Researcher: The target is a DUF1874 domain-containing protein from Bacilli: MEVALLNSLVLTSPGCYKADKITIQEVHDVLRCYGWRYKSFIGHRSTALFMQALLGIRVDHNRKIFRHMRYQKAICFKLYDRFPEWKVLTERDLANANYQFYLLTRLD

The starting antibody Fv, numbered sequentially along each chain, is: VH: EVQLLESGGGLVQPGGSLRLTCATSGFTFSFYWMSWVRQAPGKGLEWVSSYSANGKGTYYADSVKGRFTISRDNSKSTLSLHMNSLRAEDSALYFCAKTVIGLSEEPYTFSWGQGTLVTVSS VL: DIQMTQSPSTLSASVGDRVTITCRASQSIDDYLAWYQQKPGKAPKLLIYTADKLQSGVPSRFSGSGSGTEFTLTISSLQPDDFATYYCQHDLTSFGTFGQGTKVEIK

Modelled complex:
Amino acid sequence: MEVALLNSLVLTSPGCYKADKITIQEVHDVLRCYGWRYKSFIGHRSTALFMQALLGIRVDHNRKIFRHMRYQKAICFKLYDRFPEWKVLTERDLANANYQFYLLTRLD
Amino acid sequence: EVQLLESGGGLVQPGGSLRLTCATSGFTFSFYWMSWVRQAPGKGLEWVSSYSANGKGTYYADSVKGRFTISRDNSKSTLSLHMNSLRAEDSALYFCAKTVIGLSEEPYTFSWGQGTLVTVSS
Amino acid sequence: DIQMTQSPSTLSASVGDRVTITCRASQSIDDYLAWYQQKPGKAPKLLIYTADKLQSGVPSRFSGSGSGTEFTLTISSLQPDDFATYYCQHDLTSFGTFGQGTKVEIK
């Protein structure tokens, strides 16, 4: 089962979930545990680029619909900075990025 | 144009230490994950270590963990590799590389320096 | 970690021959694969990126194909300058590993 990459901590349906704050190293540990099999459900270009730069993995942006499967891991990326689509991203934007990663697991 | 220049290689005895340095130009250094890749004489290419674009994460191949330390200086656009407890199997040409991964949708190219030779011999 | 396996390890060919080298990944890497040419004493030179895209300045006799787990590099008509070692590399992550190489030698 692939690890999902999501924008923000979002539930796709009612149920039992576990959400944990995790570090970039812990994101890599989860991905390595799943053989680096992941799929992006990130909708915004800038969010995908920051996630890509922070994690060191390819992250696409798309409009795919995510359905959270039982026991599936999702890496949720919350970027607190807001960037208009027309903005050219800079070194300072990356250095000063305000973000949090979460591990979201569906239990039911 | 992207340029990477490695230096600091040389002859060292087993158990010794060396510091490799890579000077870069022609790209926004801080945008990209940077790596060291090595090639032993007559052998293939082996990833050694990477440093994250945001300056906070370091990563190592199992064969070098605990012995090698990667560092970067974004203000000088330089990457370094401190090698300790060197072994004969660490003898290789060491390349500095700009990876494809960064705060950019382009370019999709892995770029290399010419390498610096490390020889570990009694 | 993702393992990259090339075949053959060594290939003997004559000028004008069509040469095919294969690379297999231990799991899907989509099209995140690059091909490099390396001559003795030189750094590897990028030939193909994103599995099938020709790098600027690389002759059109080089082509790449594949996706998922199996990829090929083809040289349609081997030239004297093409005797070299060829490597594949996945670039799904910045920890991308390399195939062991394929040496193309003069027959």

Modeller: All structures and outcomes here are computed predictions and may not reflect real binding.

Researcher: Heavy-chain W33 contacts target L55 and G56 and hydrogen-bonds to the A53 backbone. Light-chain Y32 lies against target R58 and hydrogen-bonds to D60. What's the predicted outcome of heavy-chain W33M with light-chain Y32Q?

Modeller: A large reduction. Methionine keeps only G56, and glutamine grazes R58. Losing two rings and their hydrogen bonds probably explains it.

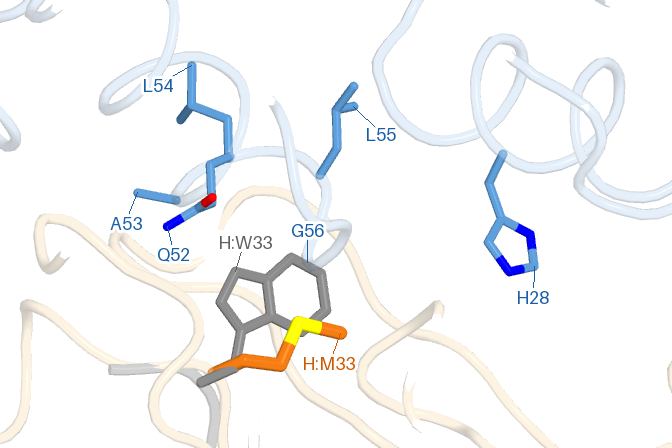
Heavy-chain W33M by target A53, L55 and G56, with the old side chain gray, the new orange and target residues blue. The close-ups each come from a single predicted structure, whose polar contacts are dashed; the text follows the consensus of the predictions, so the two can differ.

Researcher: Heavy-chain L103 sits among target L49, F50, A53 and L89. Light-chain L92 touches target Y38 and pairs backbones with R58. Does heavy-chain L103Q with light-chain L92V undermine the parent's predicted binding?

Modeller: Yes. Valine keeps its contacts, but glutamine only brushes L49. A polar amide probably suits this hydrophobic patch poorly.

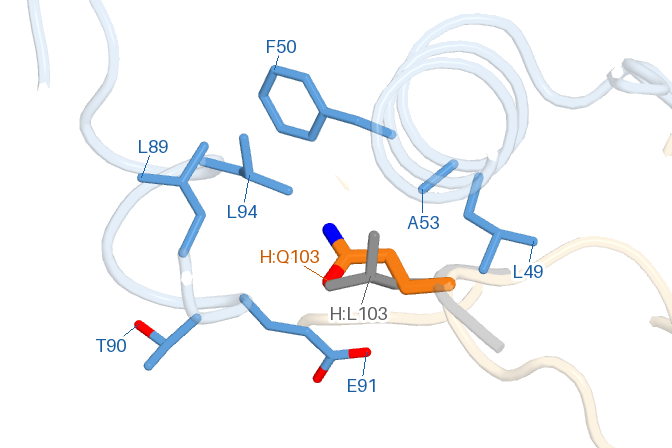
Heavy-chain L103Q near target L49, F50, A53 and L89.

Researcher: Heavy-chain G102 hydrogen-bonds through its backbone to target Q52. Is heavy-chain G102L/L103F a predicted gain or loss?

Modeller: Seemingly a loss, although that bond survives and phenylalanine adds target T90 and L94. Heavy-chain E105 stops packing against target L49, so the added bulk may shift the loop.

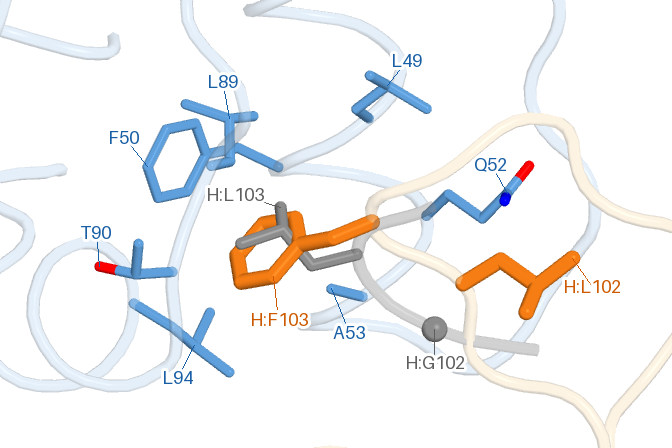
Heavy-chain G102L/L103F near target L49, F50, Q52 and L94.

Researcher: Heavy-chain F31 rests on target T90 and E91. Is heavy-chain F31W with light-chain Y32A modelled as tighter or looser?

Modeller: Looser. Tryptophan loses T90, and alanine still touches target R58 but cannot hydrogen-bond to D60. A new salt bridge from light-chain D31 to R58 apparently doesn't compensate.

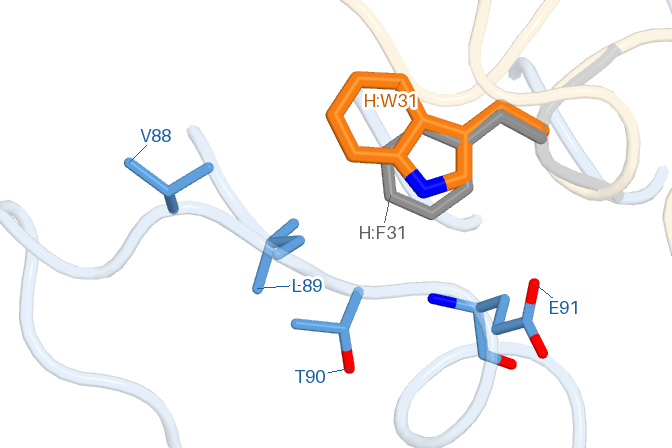
Heavy-chain F31W beside target T90 and E91.

Researcher: Heavy-chain S30 hydrogen-bonds to target E91, and light-chain T93 touches target W36 and I57. How does heavy-chain S30N/G102D with light-chain T93A change predicted binding?

Modeller: It erodes it severely. The mutant cannot be placed reliably on the target, so contacts offer no explanation.

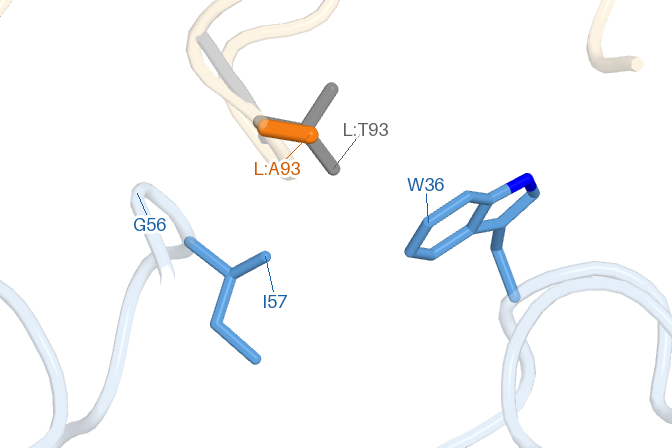
Light-chain T93A with target W36, G56 and I57.

Researcher: Heavy-chain Y59 lies against target H28 and hydrogen-bonds to it. What's the expected outcome of heavy-chain S30N/Y59D?

Modeller: A reduction. Asparagine preserves the contacts with target E91, while aspartate trades H28 for a salt bridge to target R32. The ring's fit may be worth more than that charge pair.

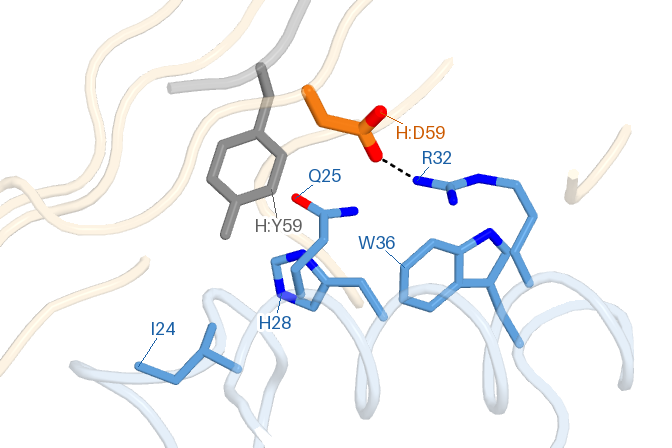
Heavy-chain Y59D near target H28 and R32.

Researcher: Heavy-chain V100 grazes target R58, while heavy-chain E105 forms a salt bridge with target R45 and touches L49. Does V100W/E105I undermine predicted binding?

Modeller: Yes. Tryptophan packs against target Q52 and R58, but heavy-chain I101 loses R58, and isoleucine at 105 keeps only L49. Crowding or the missing salt bridge could be responsible.

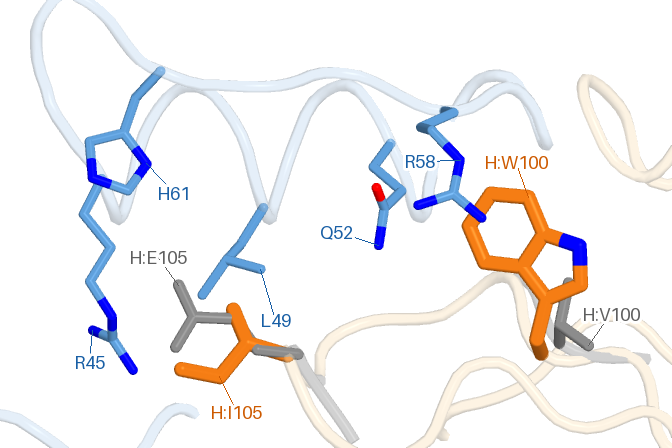
Heavy-chain V100W/E105I near target R45, L49, Q52 and R58.

Researcher: Light-chain S94 hydrogen-bonds to the backbone of target G56. Is heavy-chain L103G with light-chain Y32R/S94R a predicted gain or loss?

Modeller: Seemingly a large loss, with no dependable binding arrangement. Plausibly, glycine vacates the hydrophobic patch while the arginines bring positive charge near target R58.

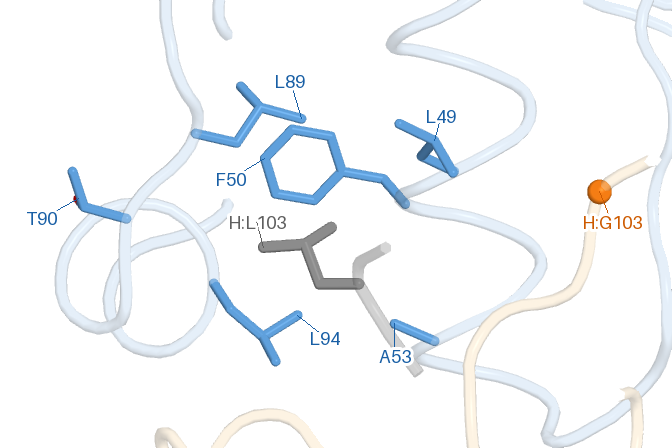
Heavy-chain L103G, overlaid on the parent's pose, near target L49, F50 and L89.

Researcher: Heavy-chain T28 only skims target E91. Is heavy-chain T28N/V100L modelled as tighter or looser?

Modeller: Looser. Asparagine has no lasting target contact, and leucine grazes target R58 as valine does. Such small differences don't explain the result.

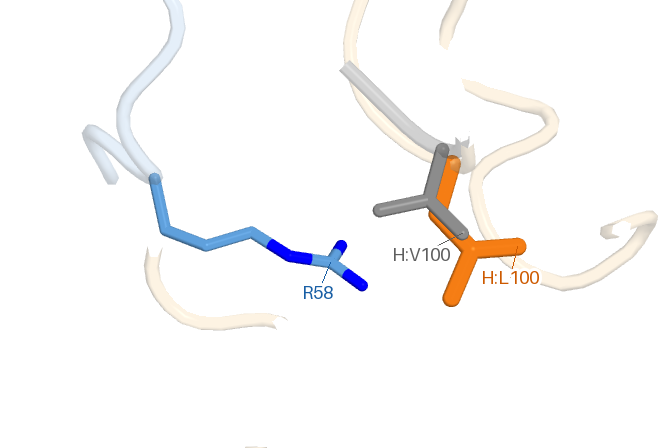
Heavy-chain V100L beside target R58.

Researcher: Heavy-chain L103 occupies the hydrophobic patch, and light-chain L92 contacts target Y38 and R58. How does heavy-chain L103F with light-chain L92K change predicted binding?

Modeller: It boosts it, and this mutant becomes the parent. Phenylalanine keeps leucine's contacts and adds target D93 and L94, while lysine adds a hydrogen bond involving backbone with Y38. The ring may fill the patch better, but it also appears in the losing G102L/L103F, so the accompanying mutation matters.

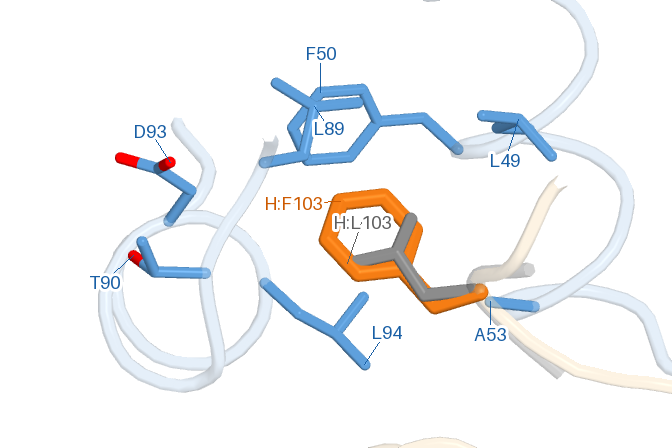
Heavy-chain L103F among target L49, F50, L89, D93 and L94.

Researcher: Here heavy-chain F31 still covers target T90 and E91, and light-chain Y32 rests on target R58. What's the predicted outcome of heavy-chain F31N with light-chain Y32R?

Modeller: A large reduction. Asparagine hardly reaches either partner, and arginine sits close to R58. Lost packing and repulsion between like charges probably both contribute.

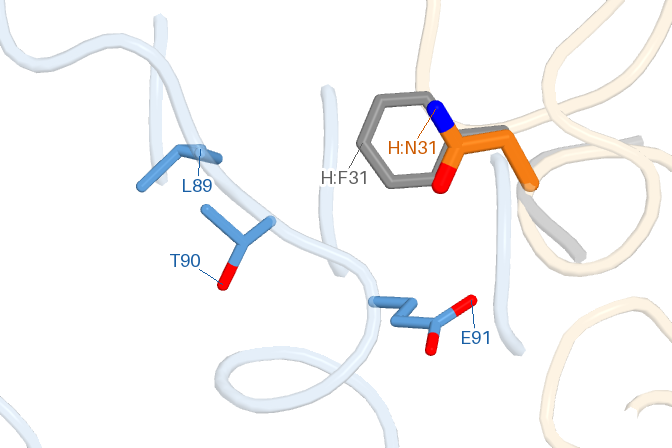
Heavy-chain F31N beside target T90 and E91.

Researcher: Heavy-chain W33 retains its original contacts, and light-chain F95 touches target W36. Does heavy-chain W33R with light-chain F95M undermine predicted binding?

Modeller: Yes, greatly. Methionine keeps W36, but arginine only brushes target G56. It probably cannot replace tryptophan's broad, flat face against this stretch.

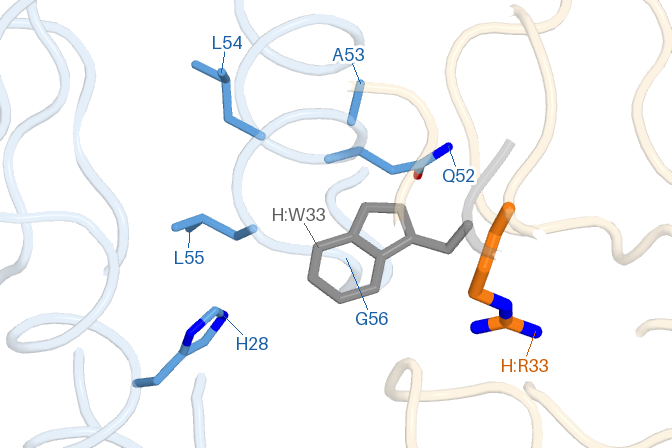
Heavy-chain W33R near target A53, L55 and G56.

Researcher: Heavy-chain S30 packs against and hydrogen-bonds to target E91, while heavy-chain P107 has no persistent target contact. Is S30G/P107D a predicted gain or loss?

Modeller: Seemingly a gain, and it becomes the parent. Glycine bonds to E91 through its backbone, and aspartate makes no stable contact. The contacts don't explain the gain, though both mutations could alter loop flexibility.

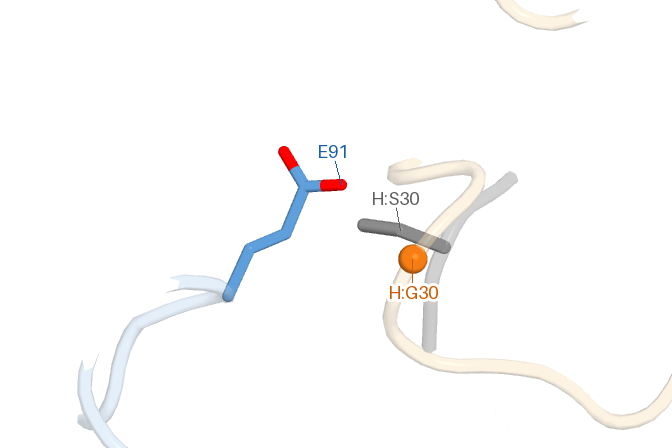
Heavy-chain S30G beside target E91.

Researcher: Heavy-chain A53 grazes target A53 and L94. Heavy-chain E105 contacts target R45, L49 and now H61, and light-chain F95 touches target H28 and W36. Is heavy-chain A53P/E105D with light-chain F95W modelled as tighter or looser?

Modeller: Tighter, so all three carry forward. Proline settles against L94, aspartate drops H61 but keeps L49 and the R45 salt bridge, and tryptophan adds target G56. Heavy-chain Y108 gains a hydrogen bond to target Q52, though light-chain K92 loses its Y38 packing and R58 backbone bond. Fuller packing may help, but no mutation is isolated.

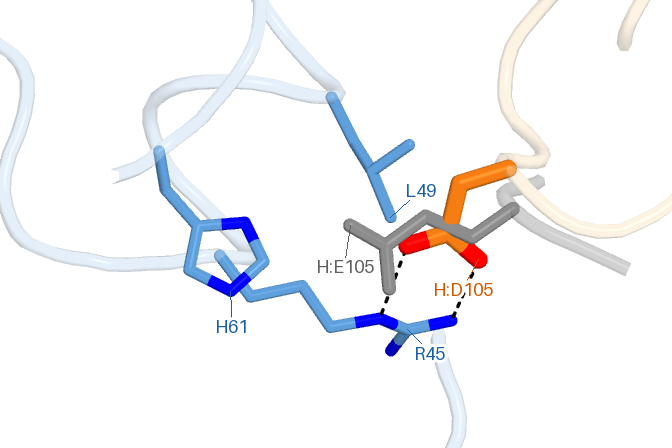
Heavy-chain E105D near target R45, L49 and H61.

Researcher: Heavy-chain W33 now also touches target H28, heavy-chain D105 pairs with target R45, and light-chain Q27 touches target G35. How does heavy-chain W33D/D105Q with light-chain Q27L change predicted binding?

Modeller: It erodes it sharply. Leucine keeps G35, but aspartate only skims target A53 and G56, and glutamine touches R45 without a salt bridge. Heavy-chain I101, S104 and Y108 also lose contacts with target Q52. Removing both the ring and the charge pair probably unsettles the interface.

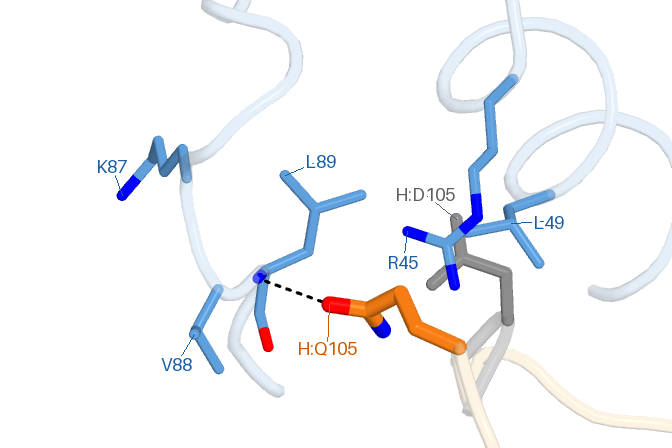
Heavy-chain D105Q near target R45 and L49, with the parent overlaid on the mutant's pose.

Researcher: Which design comes out best?

Modeller: The one with heavy-chain S30G/A53P/L103F/E105D/P107D and light-chain L92K/F95W. It is predicted to bind far better than the start, with a confidently modelled interface: VH: EVQLLESGGGLVQPGGSLRLTCATSGFTFGFYWMSWVRQAPGKGLEWVSSYSPNGKGTYYADSVKGRFTISRDNSKSTLSLHMNSLRAEDSALYFCAKTVIGFSDEDYTFSWGQGTLVTVSS VL: DIQMTQSPSTLSASVGDRVTITCRASQSIDDYLAWYQQKPGKAPKLLIYTADKLQSGVPSRFSGSGSGTEFTLTISSLQPDDFATYYCQHDKTSWGTFGQGTKVEIK

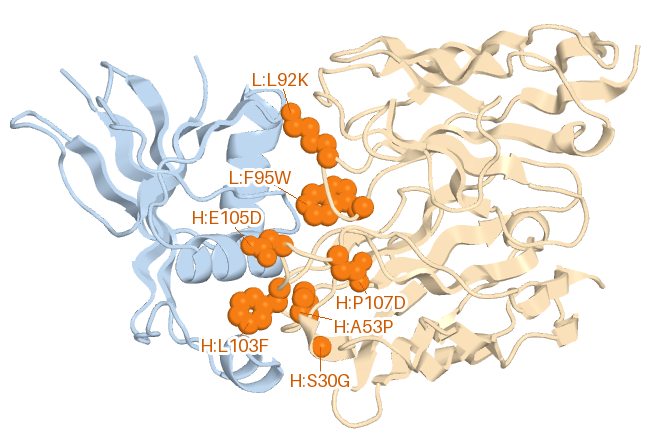
The final complex, with the target pale blue, the binder pale orange and changed side chains as orange spheres.

Researcher: What does this target want from a binder?

Modeller: The predictions favor a large hydrophobic side chain at heavy-chain 103, against target L49, F50, A53 and L89, and an acid at heavy-chain 105 facing target R45. They favor aromatic rings too: heavy-chain W33 on target L55 and G56, heavy-chain F31 on target T90 and E91, heavy-chain Y59 on target H28, and light-chain W95 on target W36. Target R58 is met by light-chain Y32 and the acidic light-chain D91, while heavy-chain G102, S104 and Y108 hydrogen-bond to target Q52.

They disfavor replacing heavy-chain W33, putting glutamine or glycine at heavy-chain 103, enlarging heavy-chain V100 or G102, and adding arginine beside target R58. Since every mutant combines mutations, each preference is an inference.